The target is a DUF7848 domain-containing protein from Streptomyces.

Target sequence: MRALLRHVVWRLGLASPVADLYAECVVCGERSPVVHDRDVEDGPEDWCIAHSGGHPSHRAFRAFVVSAWRTEPDDTVGDPSATG

Starting antibody Fv, numbered sequentially along each chain: VH: QVHLVQSGAEVKKPGASVKVSCKASGYDFNIRAIHWVRQAPGQRLEWMGWIWPSQGLTRYSQKFQDRVTITRDTSASTAYMELSSLRSEDTAVYYCALYDNKPGSGISMIWGQGTMVTVSS VL: DIVMTQSPDSLAVSLGERATINCKSSQNLLNYLRGKKRLAWYQQKPGQPPKLLFYWASTRASGVPDRFSGSGSGTDFTLTISSLQAEDVAVYYCHQYSISPRTFGGGTKVEIK

Backbone model:
């Protein structure tokens, strides 16, 4: 049996209900504007096409989906089956 | 409320240039591409080009590429479309427009009120 | 250039009846990155800028009444007004923005019979 010290139990959750969506040119590091929905017009995908049109040697991009996360101490976590 | 206000009507002679302004409000000017579209009387719409204001990236329809220049002034939240070497067939209403991407509500399109450009000798 | 051909050029329909507008592209429209075809429908009334009705062929724009529907794929696309209202009198344009240069159809004028 391990010796138990008093522990704070941590859990991970979302800090924001929305994600940031954007693209970045690999060659020059410029970024598209950020959107918060995939169902948009003139979004990151259109930006990439426009960027290559203005910079024909810039043809590689990274697409980002960024979620904000937060940990919370969970003083109510114990034996969830014991509440039943 | 997203709003686009264009400059007033213009009368030009053949060979001149015209520069139409489109002042935007109600959103961060840098985050949305602005399109330019024209319509000659009784004719179909024609897409002329667009600008992505944050970097000033532009794309033009091949038909207009030699004569159109689209620019912006980010401090004034204003886009401009300049068409050079005007001909009588350039007589049209010129519009600026953008997509209003509303999460959960679908997409709509916001148009300026239009600018009549008349080219006559 | 992709030619967008609308039919009919004009259409007279009784109030409450179905109006059907067809649009044919000269080439198959390319899928966008997420499989969307970039085909739009616009309504334009005299002296007004166009109003977007549909994008991605069949996705309804914000504020567009349920009596309008958009459908089609490949080269053939349809805008339907299931029960024509007086306020639907307008010219309707299809528009492809999948392949450069972006092009519009010639328009279909819808009138009340």

All structures and effects on binding described here were computed by a prediction model, not measured in a laboratory.

## Round 1: VH 30 and 33

With VH Asn30Thr + Ala33Pro, predicted affinity increased. Threonine only grazed target Pro33, as asparagine had, and the new proline lay against target Asp42, as alanine had. The contacts therefore did not explain the gain. Proline may have steadied CDR-H1 by restricting its backbone, but neither change was tested alone. Both were carried forward.

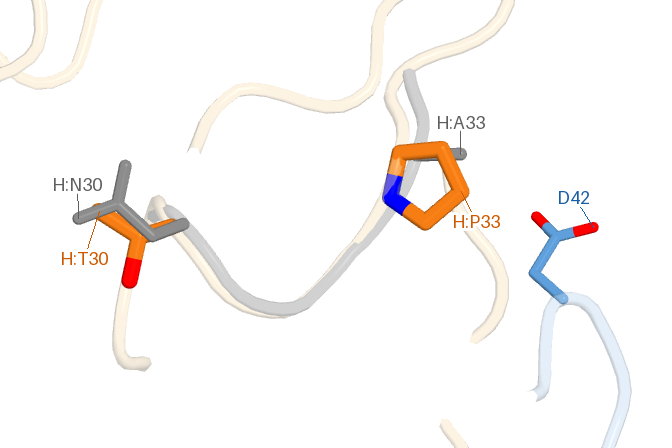
VH Ala33Pro and Asn30Thr near target Asp42, with old side chains in gray, new ones in orange and target residues in blue. Each close-up shows one of several predicted models, with close polar atoms joined by dashes; some don't hold up in repeat predictions, and the text doesn't count them.

## Round 2: VH 54

VH Ser54Met was predicted to strengthen binding. Serine at this CDR-H2 position had made no consistent contact, whereas methionine reached target Pro33. A flexible, nonpolar side chain suits the hydrocarbon face of a proline ring, and covering that surface probably accounted for the gain. VL Arg38 also showed a salt bridge to target Glu41, as it had in the starting design. Methionine was kept.

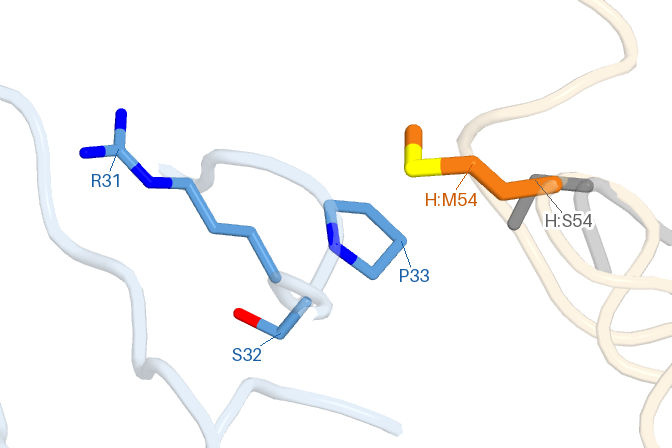
VH Ser54Met with target Arg31, Ser32 and Pro33.

## Round 3: VH 55 and VL 34

The combination VH Gln55Trp + VL Arg34Asp came out far behind in the prediction, and the variant could not be placed reliably on the target. Glutamine had touched target Glu30 and hydrogen-bonded to Trp47 and the backbone of Arg31. Arginine had formed a salt bridge with target Glu45 and a hydrogen bond to the backbone of target Arg38. A bulky indole could have disrupted the first site, and a carboxylate could have been repelled at the second. Both changes were dropped.

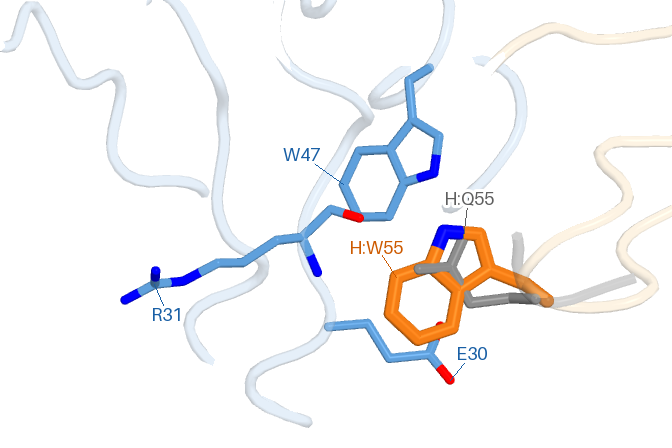
VH Gln55Trp, overlaid on the earlier pose, with target Glu30, Arg31 and Trp47.

## Round 4: VH 101

After VH Asn101Lys, predicted affinity decreased sharply, and no dependable binding arrangement emerged. In CDR-H3, asparagine had rested against target Val40 and hydrogen-bonded to the backbone of Glu41. A positive charge might seem suited to so acidic a loop, but the long lysine chain probably could not reproduce that close fit to the backbone. Asparagine stayed.

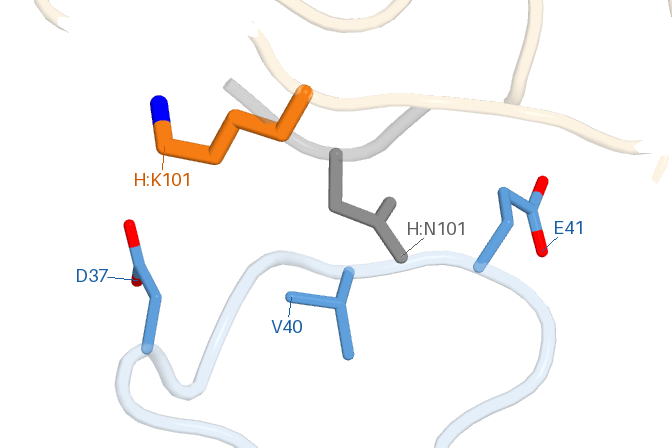
VH Asn101Lys, superimposed on the earlier pose, with target Asp37, Val40 and Glu41.

## Round 5: VH 35 and 104

VH His35Tyr + Gly104Leu was expected to be a much weaker binder than the best design so far, and its position on the target was uncertain. Histidine had hydrogen-bonded to target Asp42, while glycine had only brushed Asp37. The longer tyrosine may have crowded Asp42, or leucine may have denied CDR-H3 a shape that required glycine. Neither was retained.

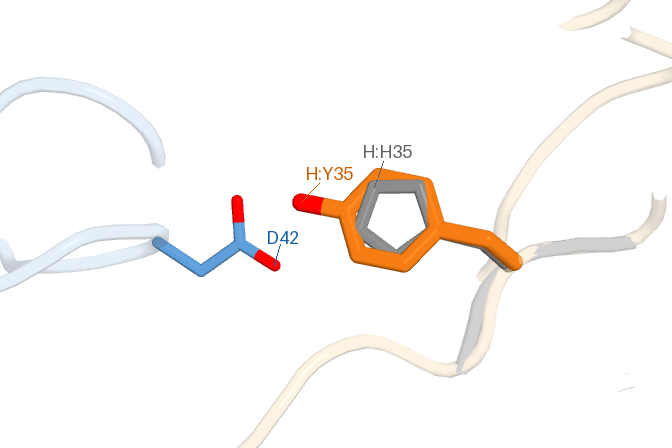
VH His35Tyr, set on the earlier pose, beside target Asp42.

## Round 6: VH 59

VH Arg59Glu left predicted affinity essentially unchanged. Arginine had lain along target Ala50 and Gly53, hydrogen-bonding to the backbone of the latter, whereas glutamate made no lasting contact. Elsewhere, VL Arg34 settled against target Glu45 and VL Arg102 gained a salt bridge with Asp42. Either the contacts at VH 59 were worth little or these gains offset their loss. The change was not adopted.

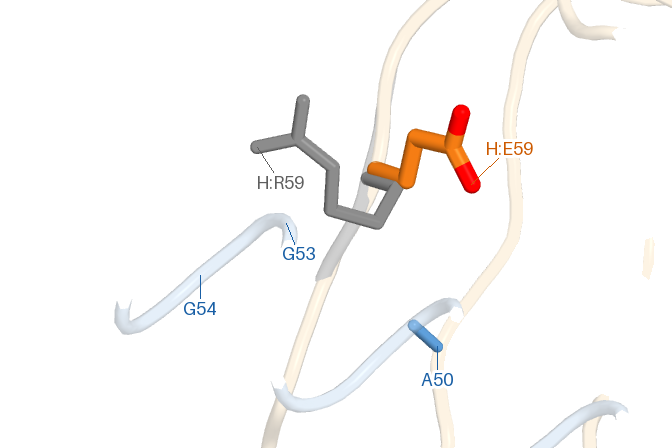
VH Arg59Glu with target Ala50, Gly53 and Gly54.

## Round 7: VH 54 and 59

The modelled interface deteriorated with VH Met54Asp + Arg59Gln. Aspartate gave up methionine's contact with target Pro33 and only skimmed Arg31. Glutamine lost the backbone hydrogen bond and lay loosely near target Ile49, Ala50 and Gly53. A new salt bridge from VL Arg38 to target Glu45 did not compensate. Since VH 59 had already tolerated losing arginine, the missing nonpolar contact at VH 54 was the likelier cause, though it was not isolated. Both changes were discarded.

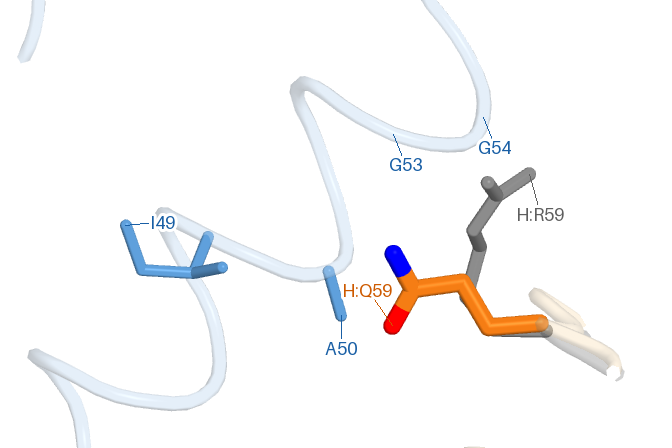
VH Arg59Gln with target Ile49, Ala50, Gly53 and Gly54.

## Round 8: VH 57 and 101

VH Leu57Pro + Asn101Gly was predicted to weaken binding greatly, leaving the docking in doubt. Leucine had covered Ala50 and His51 on the target's helix. Proline has less reach and may have distorted CDR-H2, while glycine removed the side chain that had met target Val40 and the Glu41 backbone. Either loss could have been responsible, and the pair was set aside.

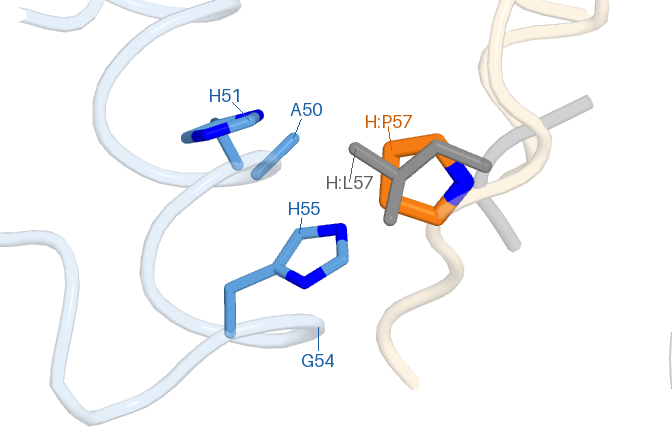
VH Leu57Pro with target Ala50, His51, Gly54 and His55.

## Round 9: VH 59 and 101

With VH Arg59Tyr + Asn101Glu, predicted affinity decreased steeply. Tyrosine still touched target Gly53 but lost the hydrogen bond and the contact with Ala50. Glutamate preserved asparagine's contacts with target Val40 and the Glu41 backbone. These modest differences did not explain so large a fall. One possibility was the cost of placing a negative charge beside target Asp39 and Glu41. Neither change was kept.

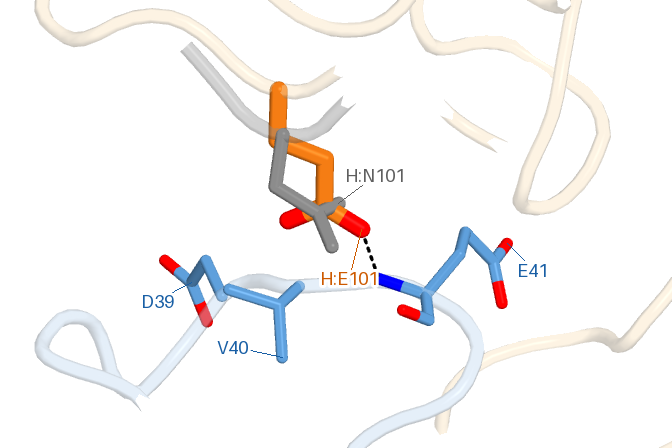
VH Asn101Glu with target Asp39, Val40 and Glu41.

## Round 10: VH 31 and VL 97

VH Ile31Asp + VL Tyr97Ser came out ahead in the prediction. Both positions nevertheless lost contact: aspartate only grazed target Pro33, where isoleucine had sat closely, and serine gave up tyrosine's hydrogen bond and close fit to target Glu41. Meanwhile VL Arg102 gained a salt bridge with target Asp42. The smaller serine may have let CDR-L3 settle differently, although the same bridge had appeared in round 6 without a net benefit. The credit could not be divided, and both changes entered the best design so far.

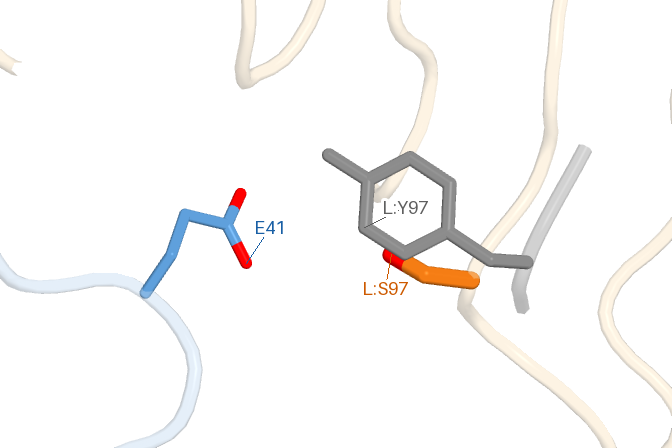
VL Tyr97Ser beside target Glu41.

## Round 11: VH 31 and 33

VH Asp31Pro + Pro33Tyr fell far behind in the prediction, with no trustworthy model of the complex. Aspartate had been marginal to the interface, but proline had sat directly against target Asp42. A tyrosine ring may have been too large for that space, and moving the proline to VH 31 may also have reshaped CDR-H1. The variant was abandoned.

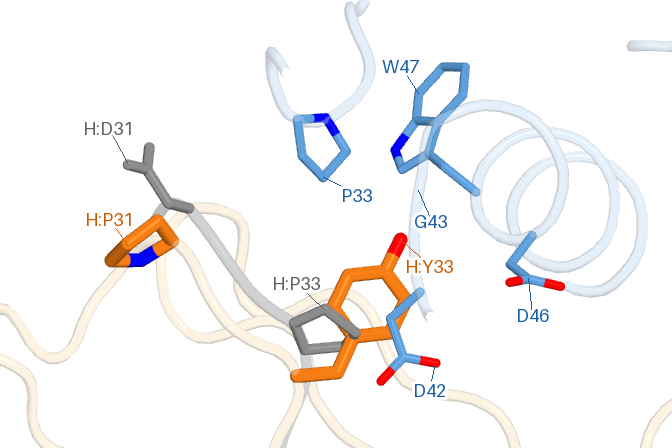
VH Pro33Tyr and Asp31Pro, overlaid on the earlier pose, with target Pro33, Asp42, Gly43, Asp46 and Trp47.

## Round 12: VH 30 and 31

Predicted affinity held about level with VH Thr30Ile + Asp31Thr. Old and new residues alike made only glancing contact with target Pro33, and VL Arg34 picked up a salt bridge to target Asp39. These positions appeared to lie at a tolerant rim, where the aspartate's charge was not essential. The best design so far stood.

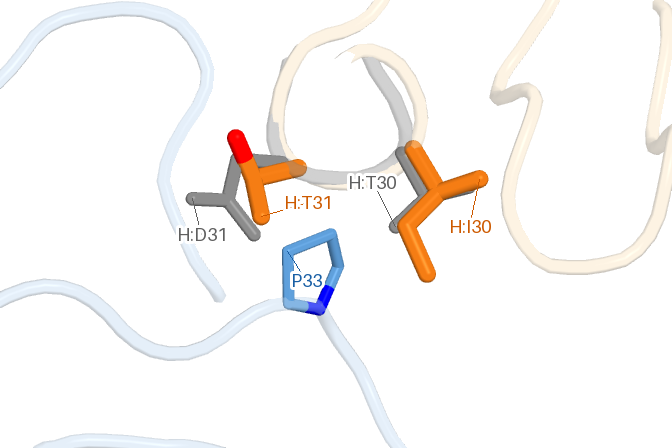
VH Thr30Ile and Asp31Thr near target Pro33.

## Round 13: VH 33 and 107

The modelled interface deteriorated badly after VH Pro33Ile + Ile107Thr. Isoleucine still met target Asp42, but the smaller, more polar threonine in CDR-H3 lost Glu41 and scarcely reached Val40. VH Trp52 also lost target Asp46 and Ala50, and VH Met54 lost target Pro33. New contacts from VH Pro103 to target His36, VL Arg34 to Asp39 and VL Tyr55 to Glu41 did not make up for this. The binder seemed to have shifted away from its CDR-H2 contacts, and both changes were rejected.

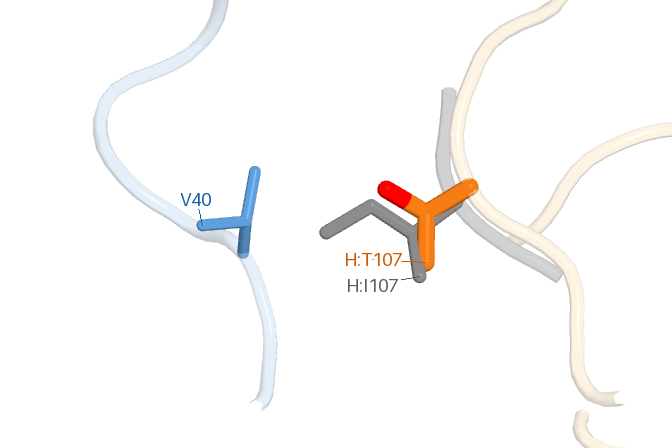
VH Ile107Thr beside target Val40, with the earlier binder superimposed on the new pose.

## Round 14: VL 33 and 34

VL Leu33Tyr + Arg34Asn made little difference to predicted affinity. Tyrosine lay against target Glu45, as leucine had. Asparagine replaced the salt bridge to Glu45 with a hydrogen bond and lost the bond to the backbone of target Arg38. A neutral donor thus appeared adequate in this part of CDR-L1, at least alongside tyrosine. The pair was not carried forward.

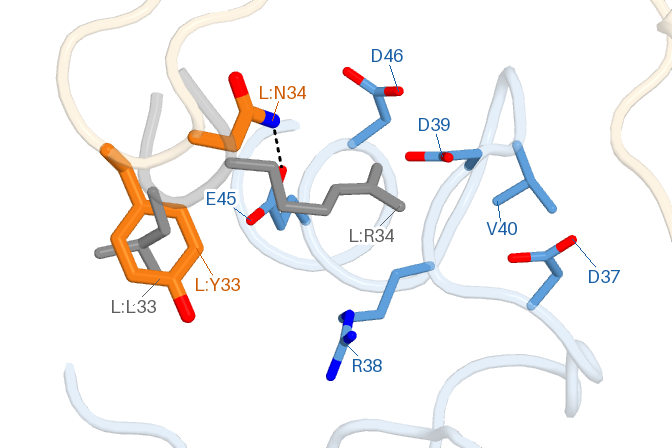
VL Arg34Asn and Leu33Tyr with target residues including Arg38, Asp39, Glu45 and Asp46.

## Round 15: VH 52 and 101

VH Trp52Tyr + Asn101Asp was expected to be a far weaker binder, and the prediction did not settle on a credible complex. Tryptophan had spanned target Pro33, Asp42, Asp46, Trp47 and Ala50, a surface that tyrosine's smaller ring would probably cover less well. Aspartate resembled asparagine in shape but, like glutamate in round 9, would bring negative charge to the acidic loop. Their separate effects were unknown, and neither was adopted.

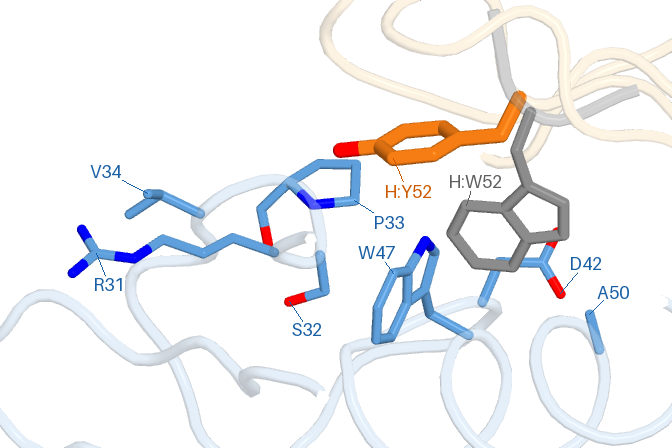
VH Trp52Tyr, placed on the earlier pose, with target residues including Pro33, Asp42, Trp47 and Ala50.

## Round 16: VH 101 and VL 32

VH Asn101His + VL Tyr32Ile came out roughly even in the prediction. Histidine retained the contact with target Val40 and the hydrogen bond to the Glu41 backbone, although VH Ile107 lost touch with Glu41. Neither residue at VL 32 engaged the target consistently. Histidine, like asparagine, is a fairly compact, largely neutral hydrogen-bond donor, which may explain why it was tolerated. The best design so far remained in place.

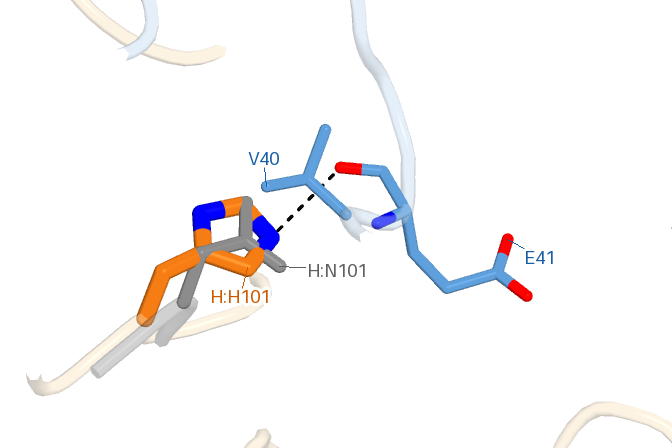
VH Asn101His with target Val40 and Glu41.

## Round 17: VH 55

VH Gln55Glu was predicted to weaken binding. Glutamate still touched target Glu30 and Trp47 and found a hydrogen bond to His51, but it lost glutamine's hydrogen bonds to Trp47 and the Arg31 backbone. It also placed a negative charge close to Glu30. Because the two side chains are almost the same size, repulsion and the loss of the amide donor were the probable causes. Glutamine stayed.

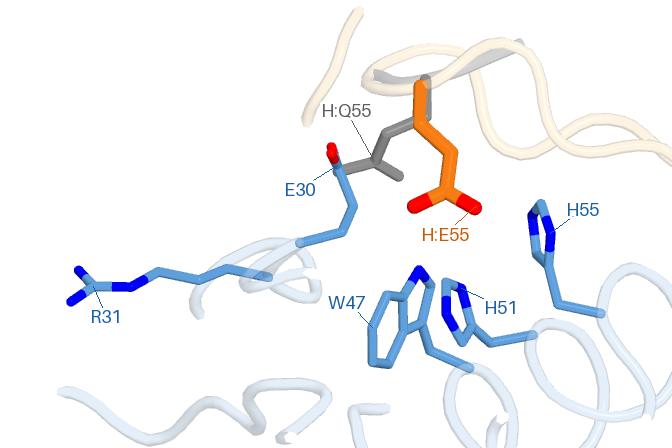
VH Gln55Glu with target Glu30, Arg31, Trp47, His51 and His55.

## Round 18: VH 33 and 54

With VH Pro33Lys + Met54Trp, predicted affinity decreased markedly, and the binding orientation became uncertain. Proline had fitted against target Asp42, and methionine against target Pro33. Lysine offered a complementary charge but may have lacked room, while the rigid tryptophan may have fitted less readily than methionine. Both changes were dropped.

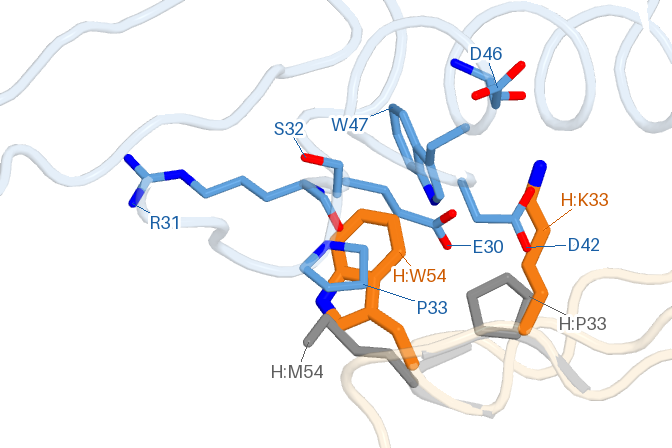
VH Met54Trp and Pro33Lys, overlaid on the earlier pose, with target residues including Arg31, Pro33, Asp42 and Trp47.

## The final design

The best design overall came from round 10 and carried VH Asn30Thr + Ile31Asp + Ala33Pro + Ser54Met and VL Tyr97Ser. It was expected to be a much stronger binder than the starting antibody, and its interface was modelled with confidence.

Final sequence: VH: QVHLVQSGAEVKKPGASVKVSCKASGYDFTDRPIHWVRQAPGQRLEWMGWIWPMQGLTRYSQKFQDRVTITRDTSASTAYMELSSLRSEDTAVYYCALYDNKPGSGISMIWGQGTMVTVSS VL: DIVMTQSPDSLAVSLGERATINCKSSQNLLNYLRGKKRLAWYQQKPGQPPKLLFYWASTRASGVPDRFSGSGSGTDFTLTISSLQAEDVAVYYCHQSSISPRTFGGGTKVEIK

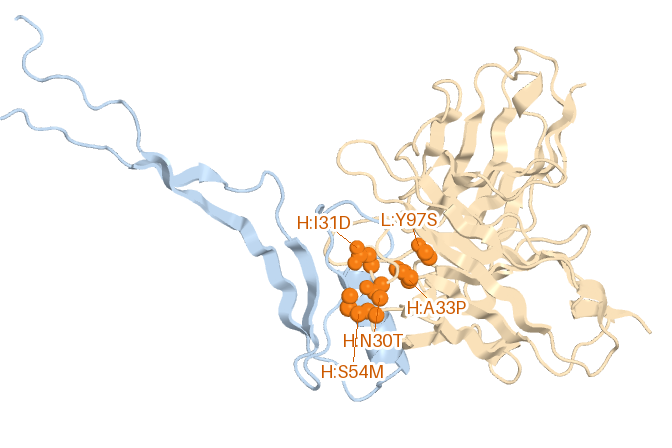
The final complex, with the target in pale blue, the binder in pale orange and side chains that differ from the start as orange spheres.

## What the target wants

The predictions favored nonpolar cover for target Pro33 and the helix around Trp47 and Ala50. VH Trp52 supplied a broad aromatic surface, supported by VH Trp50, Leu57 and Met54, the last being the only change to show a predicted gain on its own. At VH 55, beside target Glu30, a neutral amide was preferred to an acid.

At the target's acidic loop, they favored a close fit with well-placed donors. Target Asp42 was met by a compact residue at VH 33, a hydrogen bond from VH His35 and a salt bridge from VL Arg102. VH Tyr99, VH Ile107 and VL Trp56 covered the region around target Glu41, whose backbone was suited by asparagine or histidine at VH 101. VL Lys36, Arg38 and Arg34 paired with target Asp39, Glu41, Glu45 and Asp46, although VL 34 also accepted a neutral donor. VH 30, 31 and 59 and VL 32 appeared more permissive.

The predictions argued against acid at VH 55 and lysine at VH 101. With less certainty, because the changes came in pairs, they also disfavored larger residues at VH 33 and 35, acids at VH 54, VH 101 and VL 34, and smaller side chains at VH 52, 57 and 107. Opposite charge alone was not enough to earn a predicted gain against this acidic surface.